# Designing a nanobody against a DUF3783 domain-containing protein

The target is a DUF3783 domain-containing protein from Clostridiaceae.

Target sequence: MNNNKVMLIYGFHIGEIAKLDKLIEAKEIPGYKKISSEMSKMKISSILEGYKFEIYNGNLPKEKLVVFNNFNDVEINVAIKCLKEISKGIIMAVVTPTSIDWTFEYLLEHLIEERQWYKDNNPTK

Starting nanobody (both chains are numbered sequentially): QVQLQESGGGLVQAGGSLRLSCAASGRTFIAFEMAWFRQTPGKEREFVAAIPARRGSTLYADSVKGRLTISRGNAKNTVSLQMNVLKPDDTAVYYCAAYQFFEDGDRRYWGQGTQVTVSS

Co-folded model of the target and the binder:
Amino acid sequence: MNNNKVMLIYGFHIGEIAKLDKLIEAKEIPGYKKISSEMSKMKISSILEGYKFEIYNGNLPKEKLVVFNNFNDVEINVAIKCLKEISKGIIMAVVTPTSIDWTFEYLLEHLIEERQWYKDNNPTK
Amino acid sequence: QVQLQESGGGLVQAGGSLRLSCAASGRTFIAFEMAWFRQTPGKEREFVAAIPARRGSTLYADSVKGRLTISRGNAKNTVSLQMNVLKPDDTAVYYCAAYQFFEDGDRRYWGQGTQVTVSS
């Protein structure tokens, strides 16, 4: 089990990452690890542990994703505020007992489907 | 906001059974992954079981496989933990947890816990 306080980030541009770096320092929130489509078949647990970087065919959806690992509620709330200042449309989730053993591609596809399901079942827009 | 309330704890003899329940209030319960954790004094909370929101399989800690069963009743906004063949080592406070997705960010919620005591 990975107890490190870290957020996994995907799909952010260089300028957005520079803004995030400044906000992390200013607000003293835990840092991040960048993930990419080449890590698509790696389990979330393996990515969090930093073992064995594996390169796969990177055919993943173009989304912005942040997955928080071991953040407490205060850290999550501060981080969400910071991330919303950087970009819109960010999929945000926490690592769960179920998702920690999923591959990155499965997790991303799952979250996209959850977003769509939520829109279809709570049509406020 | 989600509020969780556990029930069904109590005292039971080794080899016995209990059924824990967790009632969830709030919007869009069906979108939540639900889980049970337990904690003994002086130790960290330990994972017991999880059931994903819509897709995926239930997950169990190795120490409880074959004895405990997690299930959900979406019409009743509940998650249950059926506990069979209980052992003294299962004595703990059992906590319900919910994991929620929103475009505003995902959140984790905890219940207040229910005590399970297994006597020899």

All structures and outcomes here are model predictions, untested by experiment.

## CDR1, CDR2 and their CDR3 neighbors

The first mutant, Glu33Lys/Asp106Pro, is predicted to weaken binding greatly relative to the starting design, our initial reference. In that design, Glu33 in CDR1 hydrogen-bonds to target Thr96 and Thr98, while Asp106 in CDR3 makes a backbone hydrogen bond with target Met92. Lysine cannot accept hydrogen bonds as glutamate does, and proline lacks a backbone NH. The mutant cannot be placed reliably, and either mutation could be responsible.

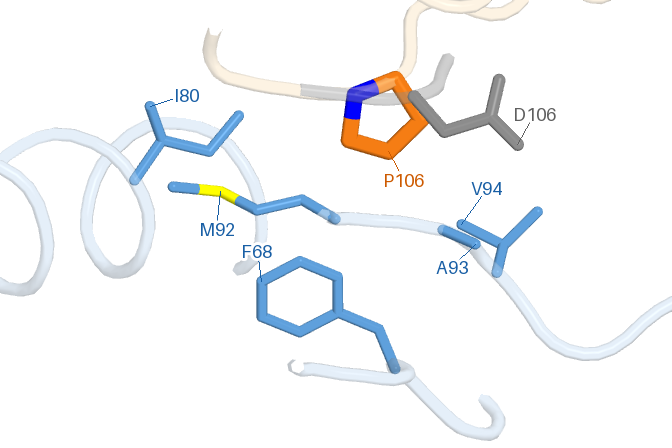
Asp106Pro near target Phe68, Ile80, Met92, Ala93 and Val94, with the old side chain gray, the new one orange and target residues blue. Only one of the repeated predictions is pictured each time, with dashes for its possible hydrogen bonds; the text follows the consensus of the predictions, so the two can differ.

Pro52Arg, in CDR2, is predicted to strengthen binding. The proline has no lasting contact, whereas arginine lies against target Trp102 and Tyr106 and hydrogen-bonds to target Tyr106 and His110. Its length and polar tip probably let it use surface that proline cannot reach. This mutant becomes the reference.

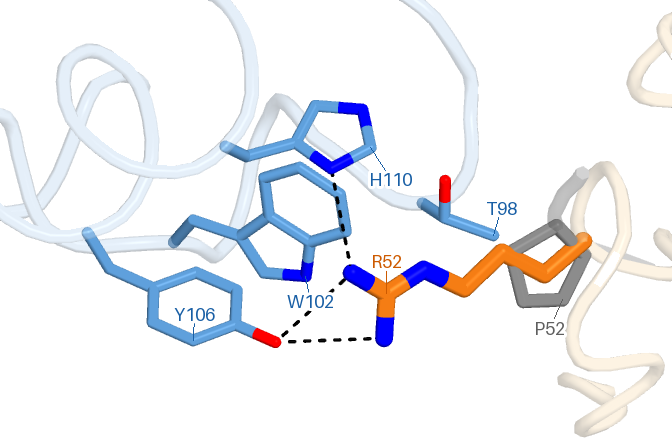
Pro52Arg with target Thr98, Trp102, Tyr106 and His110.

Glu33Leu/Asp104Glu ranks far lower. Leucine cannot reproduce Glu33's hydrogen bonds to the target threonines, while Asp104 in CDR3 only grazes target Ile80 and Lys84 in the reference. No dependable pose emerges. Losing the glutamate is a plausible cause, though neither mutant at position 33 isolates it.

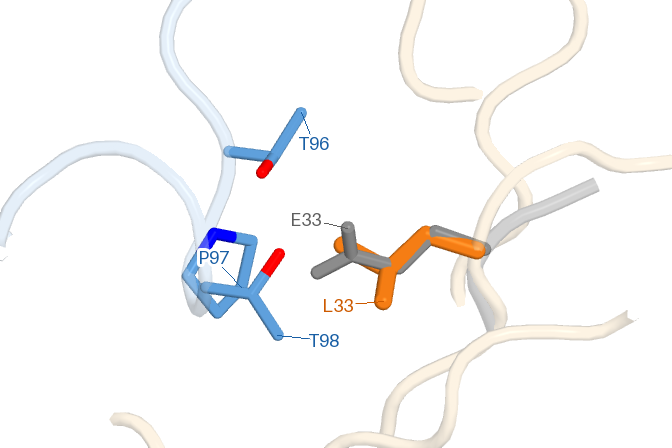
Glu33Leu, laid onto the reference pose, with target Thr96, Pro97 and Thr98.

Phe32His/Phe102Leu is predicted to improve binding greatly. In CDR1, Phe32 has no stable contact, and histidine only brushes target Thr96, Glu114 and Tyr118. In CDR3, leucine gives up Phe102's packing against target Ile80 and Met92. These contacts do not explain the gain, but the nanobody also shifts: its Arg52 reaches target Thr98, and its Asp106 regains the backbone bond to target Met92, absent in the preceding reference. Better seating may be the benefit. Both mutations pass into the new reference.

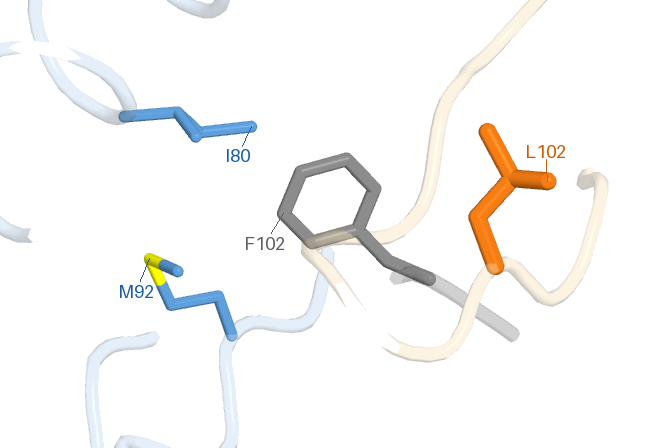
Phe102Leu with target Ile80 and Met92.

## CDR3 along the target strand and loop

With Tyr99Leu/Asp106Thr, the nanobody is much less likely to bind, by the model. Its Tyr99 in CDR3 covers target Val94, Thr96 and Pro97, a patch the smaller leucine hardly reaches. Thr106 touches target Phe68, Met92 and Ala93 but lacks the backbone bond. The pose moves, suggesting that one or both positions help hold it in place.

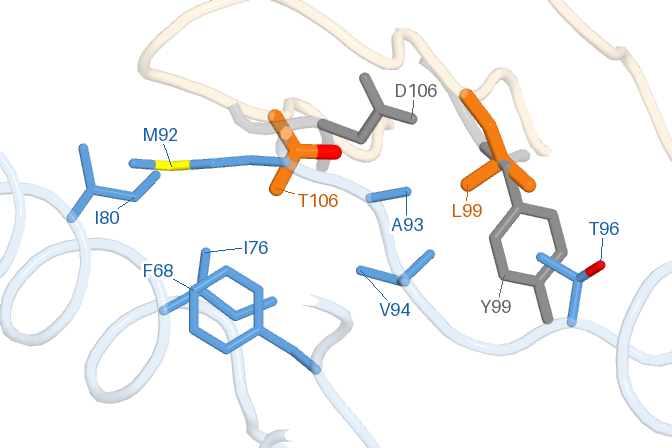
Tyr99Leu/Asp106Thr with target Phe68, Ile76, Ile80, Met92, Ala93, Val94 and Thr96.

Asp106Ile is predicted to be very harmful. Isoleucine settles among target Phe68, Ile76, Ile80, Met92, Ala93 and Val94, which looks like a good hydrophobic match. However, the backbone bond to Met92 disappears, and the shifted nanobody loses contacts including Ala50 with target Pro97. The added packing apparently does not repay the disturbance.

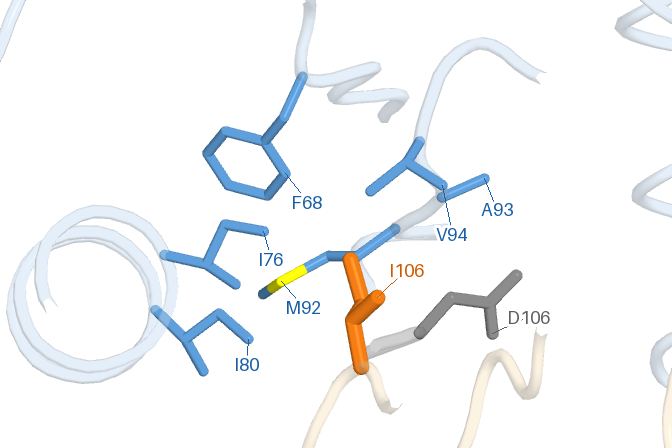
Asp106Ile with target Phe68, Ile76, Ile80, Met92, Ala93 and Val94.

Asp106Ile/Arg108Ser also ranks far below the reference. Here Ile106 rests against target Ala93, again without the backbone bond. Further along CDR3, Arg108 hydrogen-bonds to the backbone of target Phe71, whereas the short serine merely skims target Asp73. The loop thus loses polar attachments at both mutated positions.

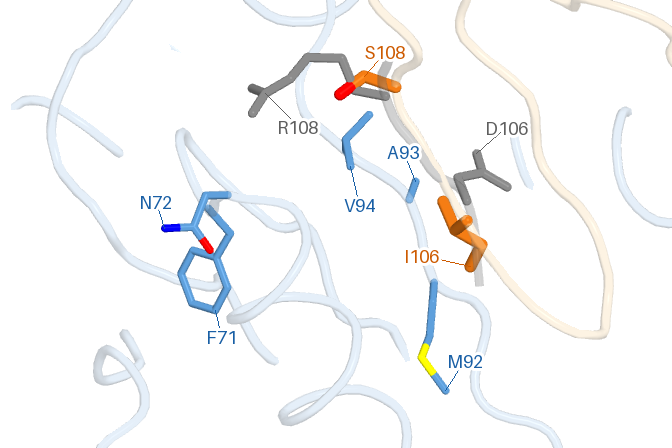
Asp106Ile/Arg108Ser with target Phe71, Asn72, Met92, Ala93 and Val94.

Ala50Leu/Tyr99Asn is predicted to impair binding severely. In the reference, Ala50 in CDR2 and Tyr99 both lie against target Pro97. Leucine may crowd that proline, and asparagine lacks tyrosine's broad ring. With no trustworthy pose for the mutant, these remain possibilities.

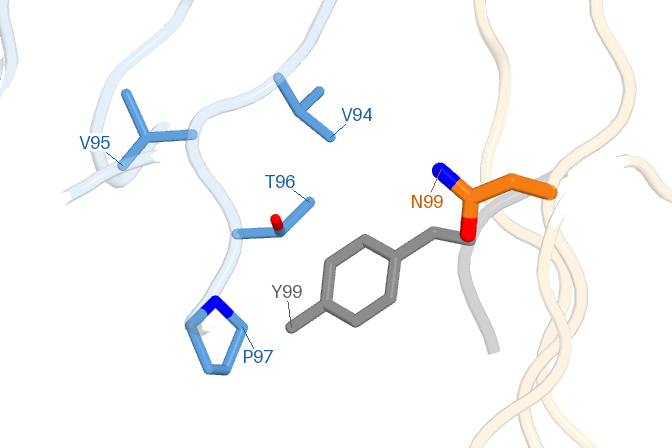
Tyr99Asn with target Val94, Val95, Thr96 and Pro97.

## CDR3 between the target helices

Phe101Leu/Arg108Ser ranks much lower than the reference. Phe101 in CDR3 leans on target Arg115 and Tyr118; leucine keeps both partners and adds target Glu114. Ser108, however, loses the bond to target Phe71, and the nanobody's Tyr99 lets go of target Val94. This pair cannot show how the cost divides.

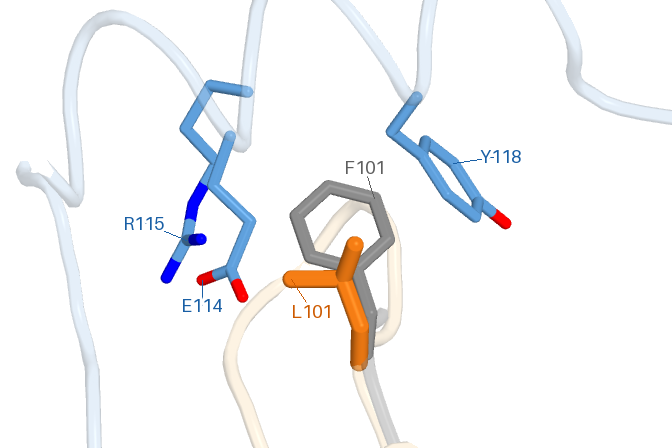
Phe101Leu with target Glu114, Arg115 and Tyr118.

Arg52Lys/Asp106Gly is predicted to weaken binding sharply. Lysine retains Arg52's hydrogen bond to target His110, but not its salt bridge to target Glu114 or its packing with target Thr98 and Trp102. Gly106 makes only faint contacts and loses the backbone bond to target Met92. Both the loss of arginine's flat tip and glycine's flexibility could contribute.

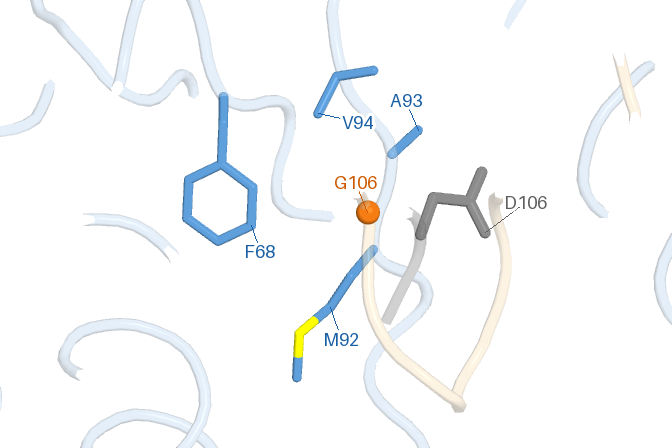
Asp106Gly with target Phe68, Met92, Ala93 and Val94.

On its own, Arg108Ser makes binding far less likely, by the model. The hydrogen bond to the backbone of target Phe71 is gone, leaving slight contact with target Asp73 and Ile76. Serine is probably too short to stand in for arginine, a defect that may also burden both double mutants containing it.

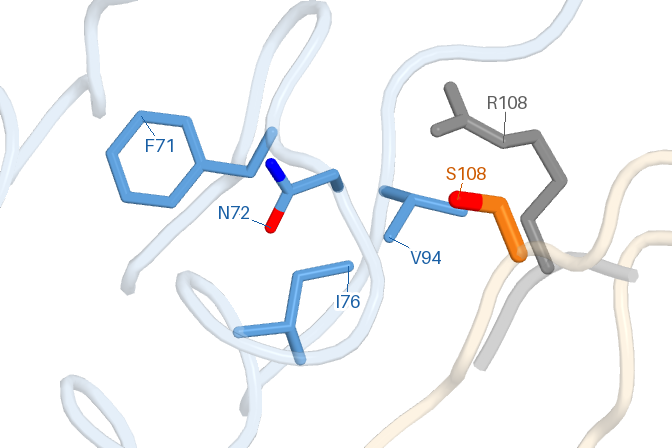
Arg108Ser with target Phe71, Asn72, Ile76 and Val94.

The model predicts Asp104Ile to be highly harmful. In the current reference, Asp104 forms a salt bridge with target Lys84, which an uncharged isoleucine cannot do. No convincing pose is found. Charge may not be the whole story, since the earlier mutant carrying Glu104 also ranks far lower, albeit with another mutation.

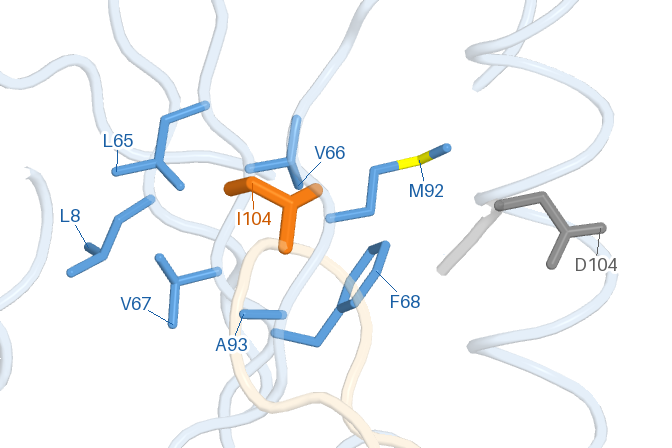
Asp104Ile, laid onto the reference pose, with target Leu8, Leu65, Val66, Val67, Phe68, Met92 and Ala93.

Phe101Leu alone is predicted to impair binding substantially. Leucine contacts target Glu114 but gives up the ring's packing against target Arg115 and Tyr118. With the rest of CDR3 unchanged, the smaller side chain seems to fit this helix less well.

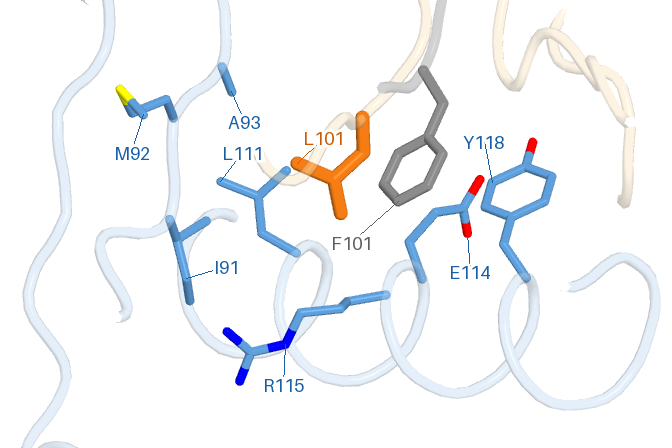
Phe101Leu with target Ile91, Met92, Ala93, Leu111, Glu114, Arg115 and Tyr118.

Ala50Pro/Arg107Pro ranks far lower. The mutations replace Ala50, next to target Pro97, and Arg107 in CDR3, which hydrogen-bonds to target Asn77. Proline cannot donate that bond and may distort the backbone at either site. The mutant's placement is too uncertain to say more.

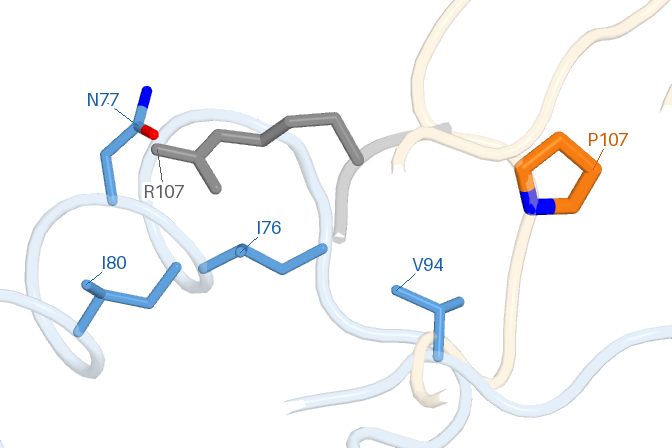
Arg107Pro, laid onto the reference pose, with target Ile76, Asn77, Ile80 and Val94.

Phe101Leu/Asp106Ile is predicted to strengthen binding, although each mutation alone ranks far lower. Leu101 now lies against target Glu114, Trp117 and Tyr118. Ile106 keeps the backbone bond to target Met92, adds one to target Val94, and contacts target Ala93 and Leu111. In CDR1, Ile30 gains target Trp117 and His32 hydrogen-bonds to target His110.

Perhaps the smaller residue at 101 lets CDR3 accommodate isoleucine while staying paired with the target strand. The lesson is that mutations in one loop need not add up independently. This mutant becomes the reference.

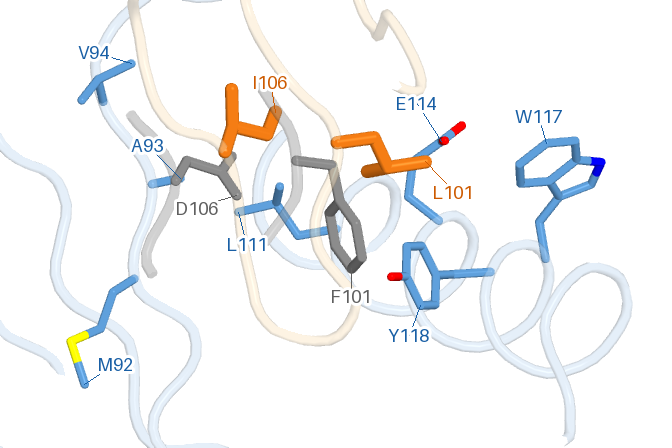
Phe101Leu/Asp106Ile with target Met92, Ala93, Val94, Leu111, Glu114, Trp117 and Tyr118.

## The flanks at target Glu114 and Ile80

Arg54Glu/Leu102Arg is predicted to weaken binding. Arg54 in CDR2 forms a salt bridge with target Glu114 and rests against target Trp117, while glutamate holds no lasting contact. Position 102 only brushes target Tyr118 with either side chain. The charge reversal near an acidic residue is the likelier cause, though it is not isolated.

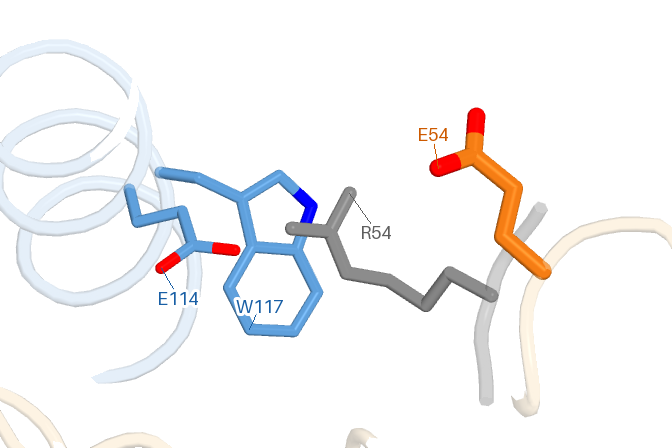
Arg54Glu with target Glu114 and Trp117.

Arg107Gly leaves the nanobody much less likely to bind, by the model. Arginine now packs against target Ile80, whereas glycine just grazes target Val94. The pose shifts, separating the nanobody's His32 from target His110 and its Ala50 from target Pro97. Arg107 may therefore brace the loop as well as touch the target.

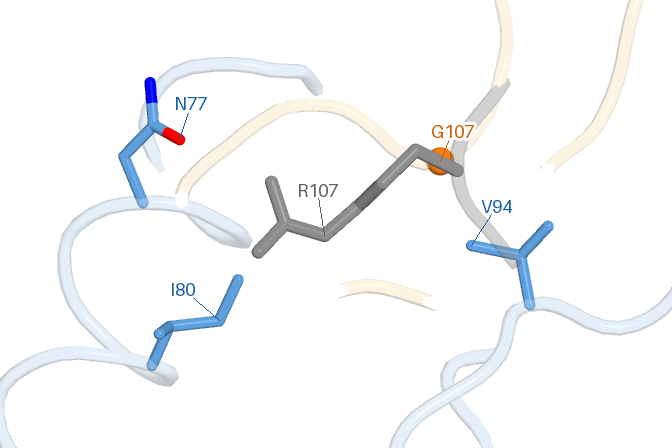
Arg107Gly with target Asn77, Ile80 and Val94.

His32Leu is predicted to be strongly harmful. Histidine hydrogen-bonds to target His110 and lies against target Glu114, but leucine keeps neither contact. Nearby, the nanobody's Ile30 loses target Trp117 and Tyr118. A polar ring seems to suit this site and help position CDR1.

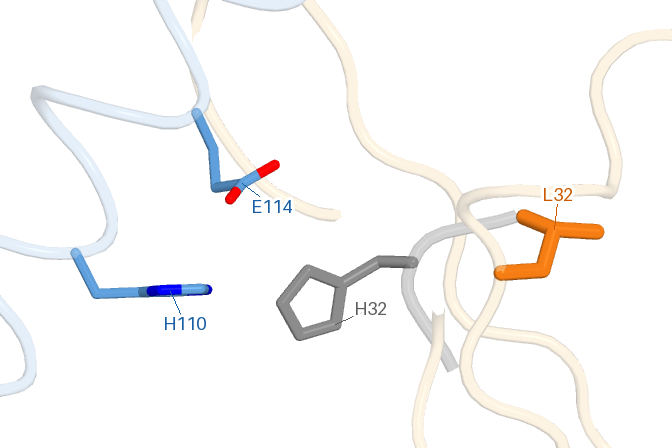
His32Leu with target His110 and Glu114.

## What the target wants from a binder

The best design carries Phe32His/Pro52Arg/Phe101Leu/Phe102Leu/Asp106Ile and ranks far above the start, with a confidently predicted interface.

Final sequence: QVQLQESGGGLVQAGGSLRLSCAASGRTFIAHEMAWFRQTPGKEREFVAAIRARRGSTLYADSVKGRLTISRGNAKNTVSLQMNVLKPDDTAVYYCAAYQLLEDGIRRYWGQGTQVTVSS

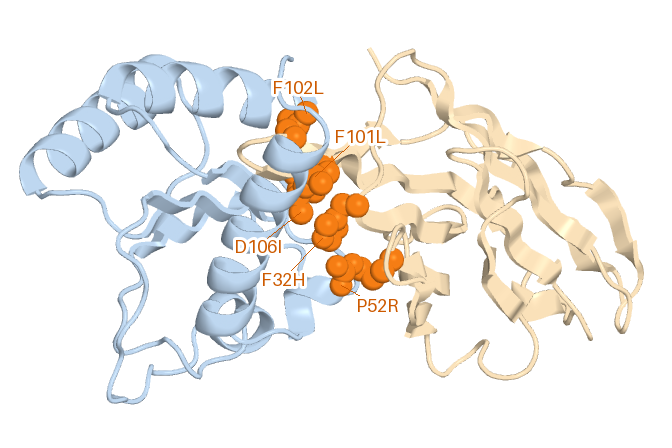
The final complex, with the target pale blue, the nanobody pale orange and side chains that differ from the start as orange spheres.

The predictions favor a CDR3 whose backbone pairs with the target strand at Met92 and Val94, through nanobody Asp104 and Ile106. Isoleucine at 106 and leucine at 101 are favored only together. Beyond them, the long side chains of Arg107 and Arg108 serve target Ile80 and target Phe71 and Asp73, respectively.

Around target Thr96, Pro97 and Thr98, the preferred arrangement has a hydrogen-bond acceptor at nanobody position 33, a small residue at 50 and an aromatic ring at 99, alongside framework Phe37 and Phe47. These preferences are less certain, because they rest on contacts and double mutants.

Near the target helix bearing His110, Glu114 and Trp117, the model favors nanobody histidine at 32 and arginine at 54, with Arg52 reaching target Thr98 and Trp102. It argues against shortening the CDR3 arginines, putting nonpolar residues at 32 or 104, and adding hydrophobic contact at the expense of backbone pairing.